# Redesigning a Nanobody Interface: Worked Substitutions

The target is a metal-dependent transcriptional regulator from unclassified *Anaerotignum*.

Target sequence: MTITPALENYLKIILELNEMGGGARVTNISQRFDVTKATVSQTVKRLMKHGLVTKDEGGAIFLTDFGKEKAMEVRNRNLVIKGFLTEVLGLDRQVSEEDACRMEHLISCETVEKLKGYLLKSR

Starting nanobody, numbered sequentially along the chain: QVQLQESGGGLVQPGGSLRLSCAASGSNVFILNMGWYRQAPGKQRELVAAIGLYGVTKYADSVKGRFTISRDNAKNTVYLQMNSLKPEDTAVYYCTAKDFLREELYWGQGTQVTVSS

Computed backbone of the complex, before any changes:
């Protein structure tokens, strides 16, 4: 299943919110992305339809097991890309942060695993 | 091998402020969460604040509204701005960082914060 970059951004933020304090709230997500609560609610409904998140009776948003897997894939891509750019290519940390952010949504899992391989050899 | 170096501790009067800094060095590319714990004499170590890779924060109830955690990913540095300090904030403050690959929590050596008249 192909998940859009917009949905991936929601997943990684919900993952961090879940890891830090449990359920994510529409207000937390709205403030983080600086968008309306209505927009967040629509996006959460799309995430629920794809089986990526659930809501509890209090309205707190949690990743499903599948949603967590997908969110962790995005985070893994970011960290590996950043590491490769910094440690193998020797790019400035600021450039590496910015480029990893741009690339994390567009690069295949196979490419990431290859980049990780070079990163581990350079260490 | 992540090395954490805290700075900014010291002696301050009640109501005062301090800013703690913690720089991560070594194999620091895979750092997810960074944070601060503190331990007062005779007490267990407790979480003060944490910040994730994407900037989500968490605070202990006792410090909410007074302490602010922030992070500079380009410098791999986490900061703790401590305002309106109270005697009960006296503790050794430890920087922490979580490594994504090893799923290990790294600890700094600690910096003393003393709030006293």
């Amino acid at each position: 299943m192909t998940i859009t970059p917009a949905l991936e951004n929601y997943l990684k933020i919900i993952l961090e919110l879940n890891e830090m304090g449990g359920g994510a709230r529409v207000t937390n997500i709205s403030q983080r992305f600086d968008v309306t609560k209505a927009t967040v609610s629509q996006t959460v409904k799309r995430l629920m339809k794809h089986g990526l998140v659930t809501k509890d009776e209090g309205g707190a948003i949690f990743l499903t097991d599948f949603g967590k897997e997908k969110a962790m894939e995005v985070r893994n891509r970011n960290l590996v890309i950043k590491g490769f750019l910094t440690e193998v290519l020797g790019l400035d940390r600021q450039v590496s942060e910015e480029d990893a952010c741009r690339m994390e949504h567009l690069i295949s899992c196979e490419t990431v695993e290859k980049l990780k391989g070079y990163l581990l050899k350079s260490r | 091998q992540v090395q954490l170096q805290e700075s900014g501790g010291g002696l301050v009067q009640p109501g005062g402020s301090l800013r703690l800094s913690c720089a991560a060095s070594g194999s620091n590319v895979f750092i997810l969460n960074m944070g601060w714990y503190r331990q007062a004499p005779g007490k267990q170590r407790e979480l003060v604040a944490a910040i994730g890779l994407y900037g989500v924060t968490k605070y202990a109830d006792s410090v909410k509204g007074r302490f602010t955690i922030s992070r500079d990913n380009a410098k791999n540095t986490v900061y703790l701005q401590m305002n309106s300090l109270k005697p009960e904030d006296t503790a050794v403050y430890y920087c922490t960082a979580k490594d994504f690959l090893r799923e290990e929590l790294y600890w700094g050596q600690g910096t003393q914060v003393t709030v006293s008249s």

The structures and binding effects below were computed, not measured, and however plausible, they remain predictions.

## S27→E + G52→R

Predicted binding to the target after S27→E + G52→R was greatly reduced, tentatively, so the template stayed as it was. In the template, S27 (CDR1) lightly touched target R123, and G52 (CDR2) sat beside target E16 and M20. The candidate had no reliable modelled pose, so its new contacts can't be read. One possible reason is size: a long arginine may not have fitted where glycine had left room.

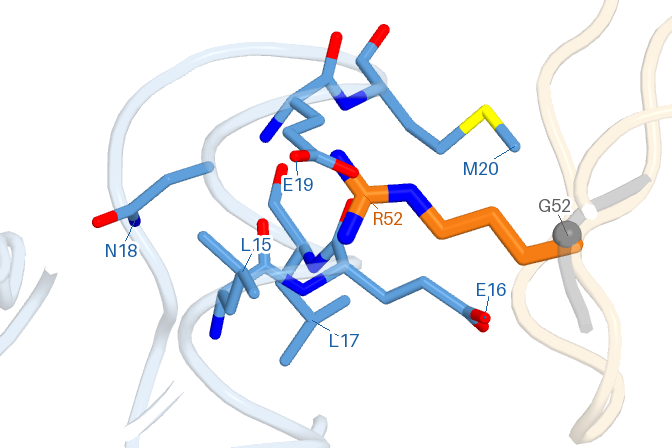
Close-up of G52→R laid onto the earlier design's pose, near target E16, L17 and M20; the old side chain is gray, the new one orange and the target blue. In every panel, a dashed line is a polar contact in that particular model; the text goes by what most predictions agree on, which may be fewer bonds.

## G52→T + Y54→G

The G52→T + Y54→G variant of the binder was predicted to lose affinity, and the template was kept. Both residues are in CDR2. T52 gained a hydrogen bond to target E16 and packed against E16 and M20. Y54 had packed against target K12, I13, E16 and R75; G54 kept only the backbone hydrogen bonds to E16 and R32. Backbone hydrogen bonds from L53, G55 and V56 to E16 also disappeared. The gains at T52 probably did not make up for the missing tyrosine side chain and the lost hydrogen bonds.

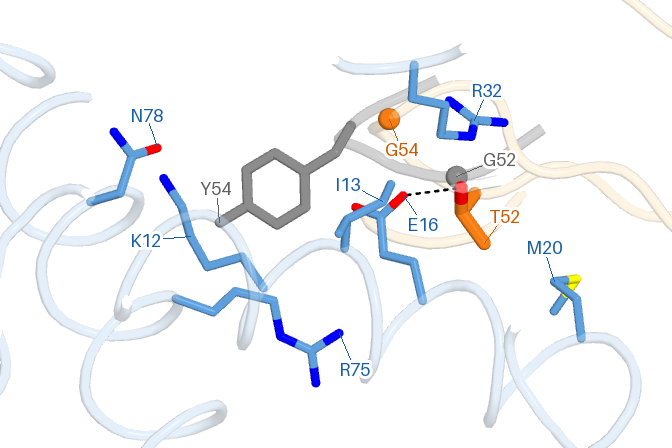
Close-up of Y54→G and G52→T, with target K12, I13, E16, M20 and R75.

## G52→D + Y54→A

In the G52→D + Y54→A variant, the predicted interaction with the target was greatly weakened, and the template did not change. The model offered no dependable pose. D52 would have put a negative charge near target E16, also negative, while A54 is too small to replace the broad contact surface of Y54. Either change may have contributed; the pair does not separate them.

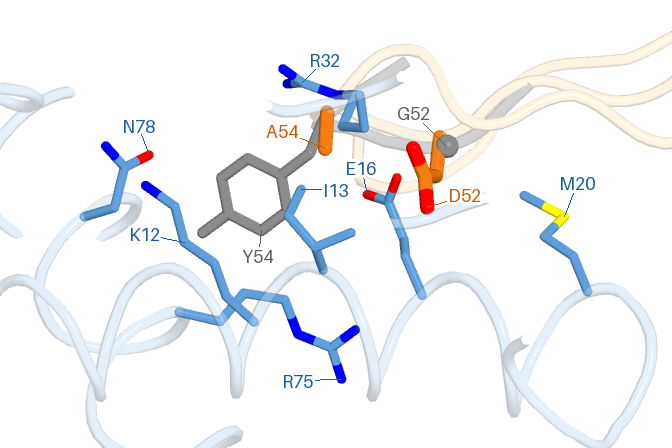
Close-up of Y54→A and G52→D laid onto the earlier design's pose, with target K12, I13, E16, M20 and R75.

## A50→F + Y54→D

Given A50→F + Y54→D, the model would expect binding that was far weaker, so the candidate was set aside. In CDR2, F50 packed against target M20, which A50 had only grazed. D54 kept contact with target I13 and a backbone hydrogen bond to R32, but lost its packing on K12 and R75 and its backbone hydrogen bond to E16. Two new hydrogen bonds to the target backbone, from N28 to S122 and from K58 to G21, did not rescue the prediction. Repulsion between D54 and nearby E16 is a likely contributor.

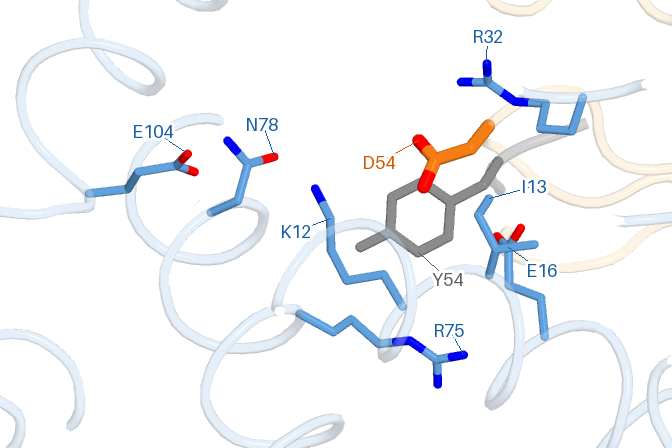
Close-up of Y54→D, with target K12, I13, E16, R32 and R75.

## Y54→K + K58→W

Predicted binding to the target after Y54→K + K58→W was greatly reduced, tentatively, and the template stood. K58 (CDR2) had used its side chain to hydrogen-bond to the backbone of target M20. No trustworthy pose showed what W58 or K54 did instead. K54 would have brought positive charge to a site that includes target K12, R32 and R75, a plausible penalty despite the nearby E16.

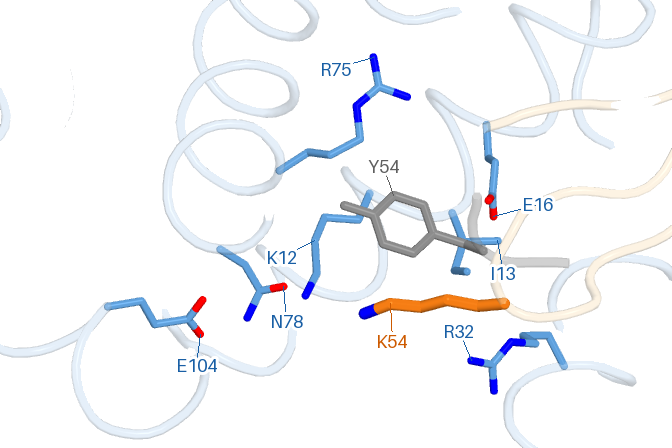
Close-up of Y54→K, with target K12, I13, E16, R32 and R75.

## G52→I + Y54→N

The G52→I + Y54→N variant of the binder was predicted to lose much of its affinity, and it was not carried forward. Its pose was too uncertain to interpret. N54 is smaller and more polar than tyrosine, so it probably could not cover target I13 and its neighbors as well; bulky I52 may have added crowding.

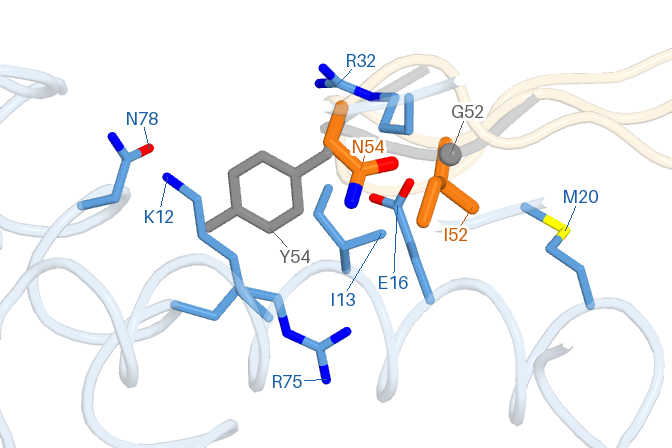
Close-up of Y54→N and G52→I laid onto the earlier design's pose, with target K12, I13, E16, M20 and R75.

## Y54→I + F100→H

In the Y54→I + F100→H variant, the predicted interaction with the target was about preserved, but with no gain the template remained. I54 still packed against target I13 and E16 and kept the backbone hydrogen bonds to E16 and R32, while giving up K12 and R75. In CDR3, H100 held on to target L79 but lost N76. Isoleucine is bulky and nonpolar, which may be why it could stand in for much of the tyrosine contact.

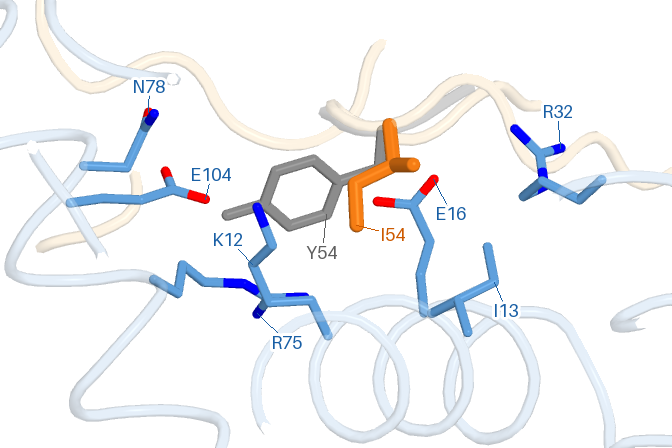
Close-up of Y54→I, with target K12, I13, E16, R32 and R75.

## G52→N + Y54→A

Given G52→N + Y54→A, the model would expect binding that was far weaker, and the template was retained. Again there was no pose firm enough to read. N52 is uncharged, so charge at position 52 cannot be the whole explanation for A54's poor company; the small alanine side chain remains a reasonable suspect.

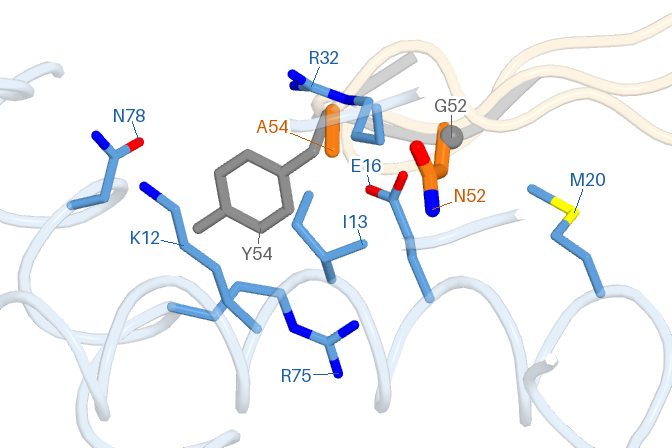
Close-up of Y54→A and G52→N laid onto the earlier design's pose, with target K12, I13, E16, M20 and R75.

## L53→M + L101→R

Predicted binding to the target after L53→M + L101→R was about unchanged, tentatively, so the template was not replaced. M53 (CDR2) reproduced L53's contacts: packing on target R75 and L79, plus a backbone hydrogen bond to E16. In CDR3, L101 had only brushed target K116, and R101 had no steady contact. V29 gained packing on target T86, while F100 lost N76. Methionine and leucine are similar in size and polarity, which fits the small effect.

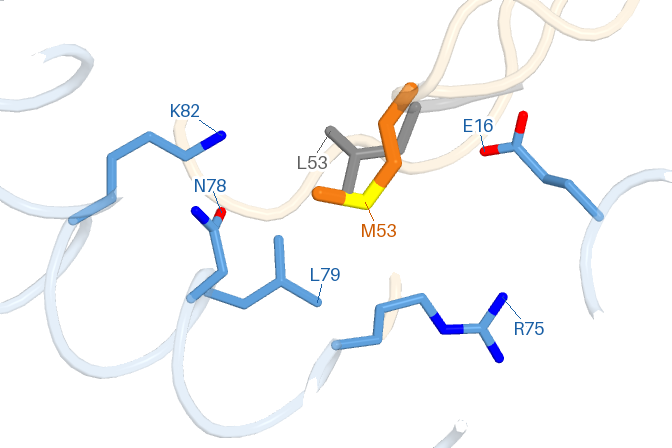
Close-up of L53→M, with target E16, R75, N78, L79 and K82.

## L53→V + E103→G

The L53→V + E103→G variant of the binder was predicted to gain affinity, and it became the new template. V53 kept the backbone hydrogen bond to target E16 but lost L53's packing on R75 and L79. At position 103 (CDR3), neither residue made steady contact with the target. The listed contacts therefore do not explain the gain, and the pair does not show which substitution mattered.

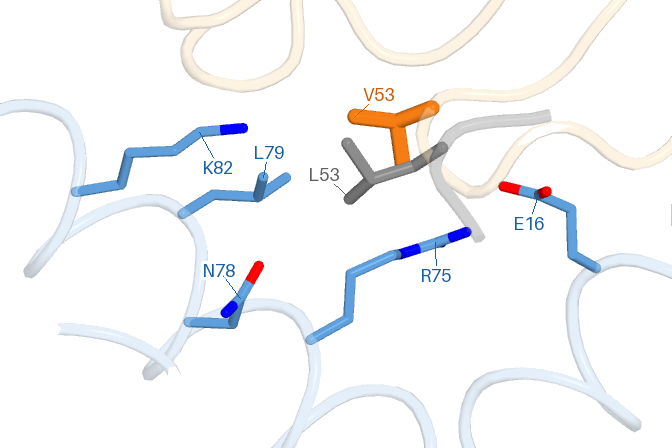
Close-up of L53→V, with target E16, R75, N78, L79 and K82.

## L32→I + F100→Y

In the L32→I + F100→Y variant, the predicted interaction with the target was weakened, so the template held. L32 (CDR1) had packed against target R75 and L79; I32 reached only R75. Y100 kept F100's packing on N76 and L79 and added a hydrogen bond to N76. That bond alone did not guarantee a better prediction, and the contacts do not settle which substitution was responsible.

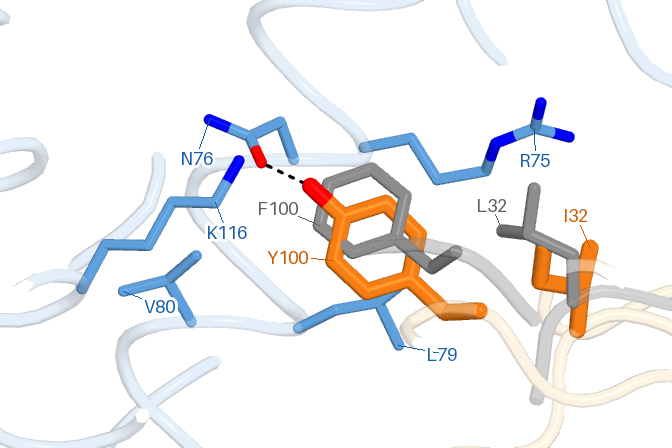
Close-up of F100→Y and L32→I, with target R75, N76, L79, V80 and K116.

## S27→K + L101→V

Given S27→K + L101→V, the model would expect binding that was diminished, and the template was unchanged. L101 now packed against target K116 and L120, whereas V101 only grazed L120. K27 lost the light touch on target R123. Valine's shorter side chain probably gave up useful nonpolar contact, though K27, positive like R123, may also have played a part.

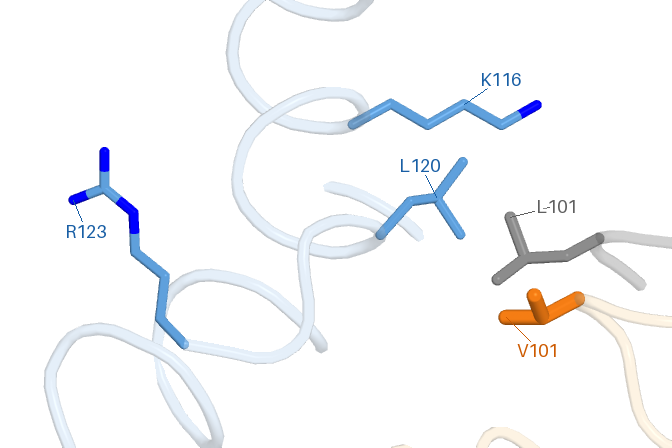
Close-up of L101→V, with target K116, L120 and R123.

## Y54→K + R102→Y

Predicted binding to the target after Y54→K + R102→Y was greatly reduced, tentatively, and the candidate was dropped. In this template Y54 also packed against and hydrogen-bonded to target N78. R102 (CDR3) lay near target R123, a pairing of like charges, so removing it might have seemed helpful. No confident structure emerged to show Y102's effect, but losing Y54's large aromatic contact is a plausible cost.

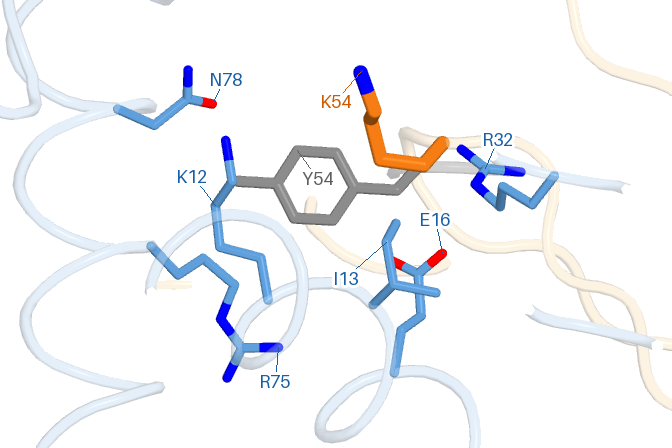
Close-up of Y54→K laid onto the earlier design's pose, with target K12, I13, E16, R75 and N78.

## Y54→G + L101→V

The Y54→G + L101→V variant of the binder was predicted to lose much of its affinity, leaving the template in place. The pose was unreliable. Both substitutions shortened side chains that had packed against the target, Y54 on the K12–E16 side and L101 on K116 and L120, so a loss of contact surface is the simplest inference.

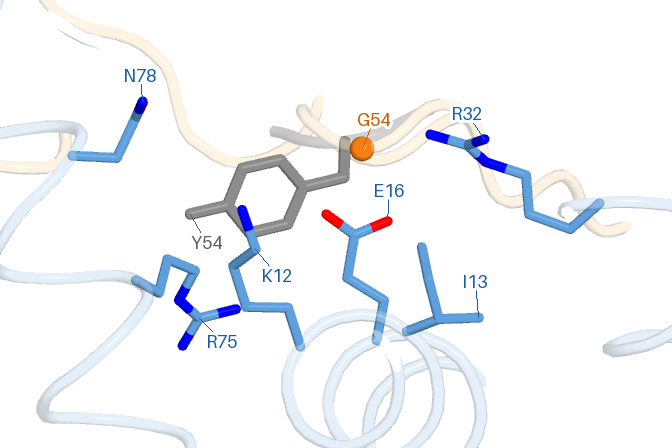
Close-up of Y54→G, with target K12, I13, E16, R75 and N78.

## F30→I + L32→S

In the F30→I + L32→S variant, the predicted interaction with the target was strengthened, and this candidate became the template. In CDR1, F30 had packed on target G83 and L119; I30 packed on L79 and G83. S32 barely met L79, losing L32's packing on R75 and L79. A50 gained packing on target M20. I30 may have suited the nonpolar surface at L79, but the contacts give no full account of the gain.

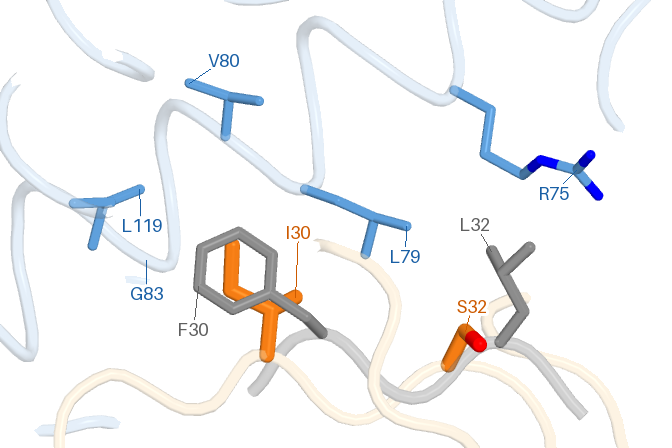
Close-up of F30→I and L32→S, with target R75, L79, V80, G83 and L119.

## N28→M + F100→Y

Given N28→M + F100→Y, the model would expect binding that was improved, and the template was updated to include both. M28 (CDR1) kept the backbone hydrogen bond to target E87 and traded N28's hydrogen bond to S122 for packing on E87, V88 and S122. Y100 hydrogen-bonded to target N76 and still packed on L79. R102 gained a side-chain hydrogen bond to the backbone of L119 and packing on L120. Added nonpolar contact from methionine is one likely contributor, but the pair cannot be separated.

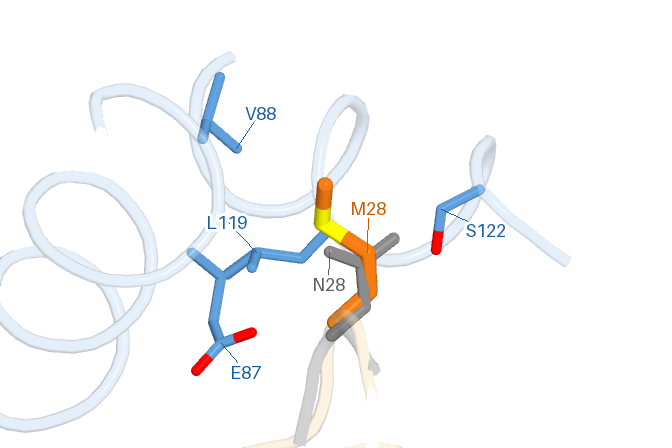
Close-up of N28→M, with target E87, V88, L119 and S122.

## G26→W + M28→V

Predicted binding to the target after G26→W + M28→V was reduced, tentatively, and the template was kept. V28 lost the backbone hydrogen bond to target E87 and the packing on E87, V88 and S122, meeting R123 instead. W26 (CDR1) only skimmed target R93. Y54 lost its contacts with N78, and framework residue A74 lost a backbone hydrogen bond to R93. Valine is shorter than methionine, which may explain part of the lost reach.

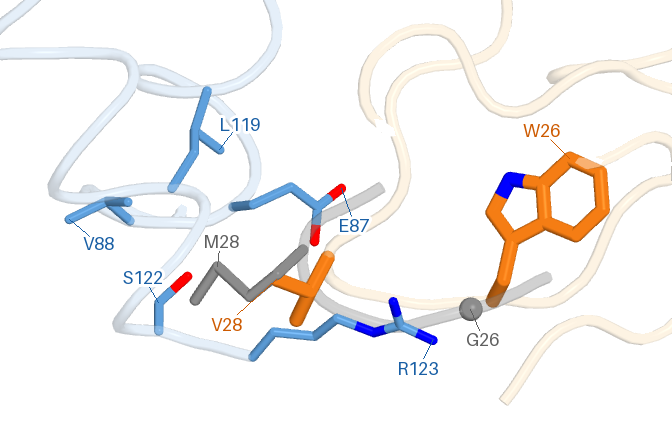
Close-up of M28→V and G26→W, with target E87, V88, L119, S122 and R123.

## M28→F + V56→R

The M28→F + V56→R variant of the binder was predicted to lose much of its affinity, so the template stood. V56 (CDR2) had packed on target E16, L17, M20 and R32. No clear pose was available for either new residue. R56 would have placed a charge against a largely nonpolar patch and close to positive R32, a plausible problem; the rigid, bulky F28 may have been another.

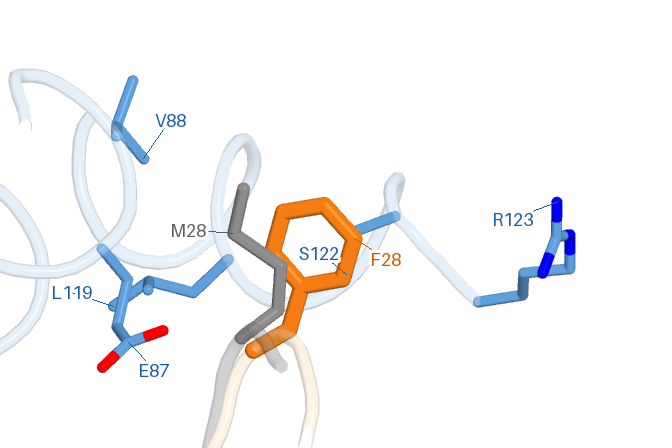
Close-up of M28→F laid onto the earlier design's pose, with target E87, V88, L119, S122 and R123.

## L101→Y + R102→E

In the L101→Y + R102→E variant, the predicted interaction with the target was greatly weakened, and the template was retained. Y101 kept K116 but lost target L119 and L120. E102 formed a salt bridge with target R123, yet gave up R102's hydrogen bond to the L119 backbone and its packing on L120. M28 gained contacts with R123 and N73 with E97, while Y54 lost N78 and A74 lost R93. The new salt bridge probably did not repay the wider losses.

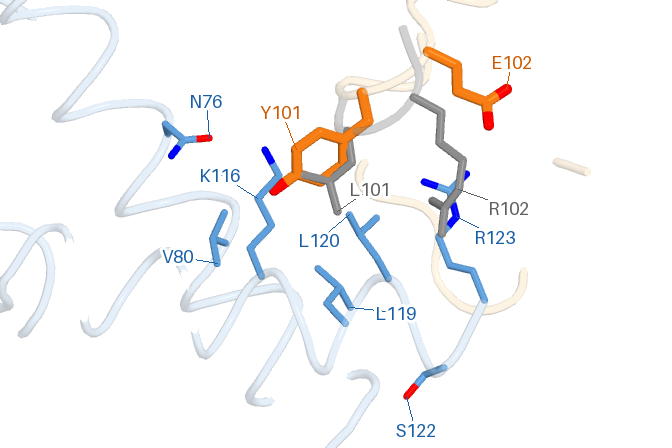
Close-up of L101→Y and R102→E, with target K116, L119, L120 and R123.

## The final design

The last template was the best design overall, predicted to bind far better than the start. It carries N28→M, F30→I, L32→S, L53→V, F100→Y and E103→G.

Final sequence: QVQLQESGGGLVQPGGSLRLSCAASGSMVIISNMGWYRQAPGKQRELVAAIGVYGVTKYADSVKGRFTISRDNAKNTVYLQMNSLKPEDTAVYYCTAKDYLRGELYWGQGTQVTVSS

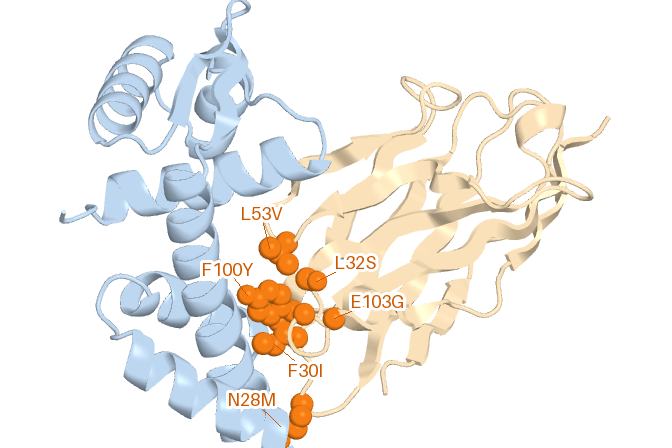
The whole final complex, with the target pale blue, the binder pale orange and the side chains that differ from the start shown as orange spheres.

## What this target wants from a binder

The predictions favor a large side chain with nonpolar surface at binder position 54, facing target K12, I13, E16 and R75. Tyrosine served best, and isoleucine roughly held its own; glycine, alanine, asparagine, aspartate and lysine all appeared in weaker candidates. Every one of these came with a second substitution, so the pattern is suggestive, not proven.

Beside it, position 52 is best left as glycine: every replacement tried came in a weaker pair. Position 53 tolerated modest nonpolar residues, while V56 offers a small nonpolar contact where arginine fared badly in a pair. K58's contact with target M20 is worth keeping, though only tryptophan was tried there.

In CDR1, the predictions favor flexible, nonpolar methionine at 28 over valine or phenylalanine, and isoleucine at 30. Serine at 32 was acceptable beside I30. In CDR3, tyrosine at 100 can hydrogen-bond to target N76, but its value depended on its partners. Leucine at 101 suits target L119 and L120 in the later templates, and arginine at 102 is best kept.

Above all, the predictions advise against shrinking Y54, filling the space at G52, or trading established nonpolar contacts for a single new polar one.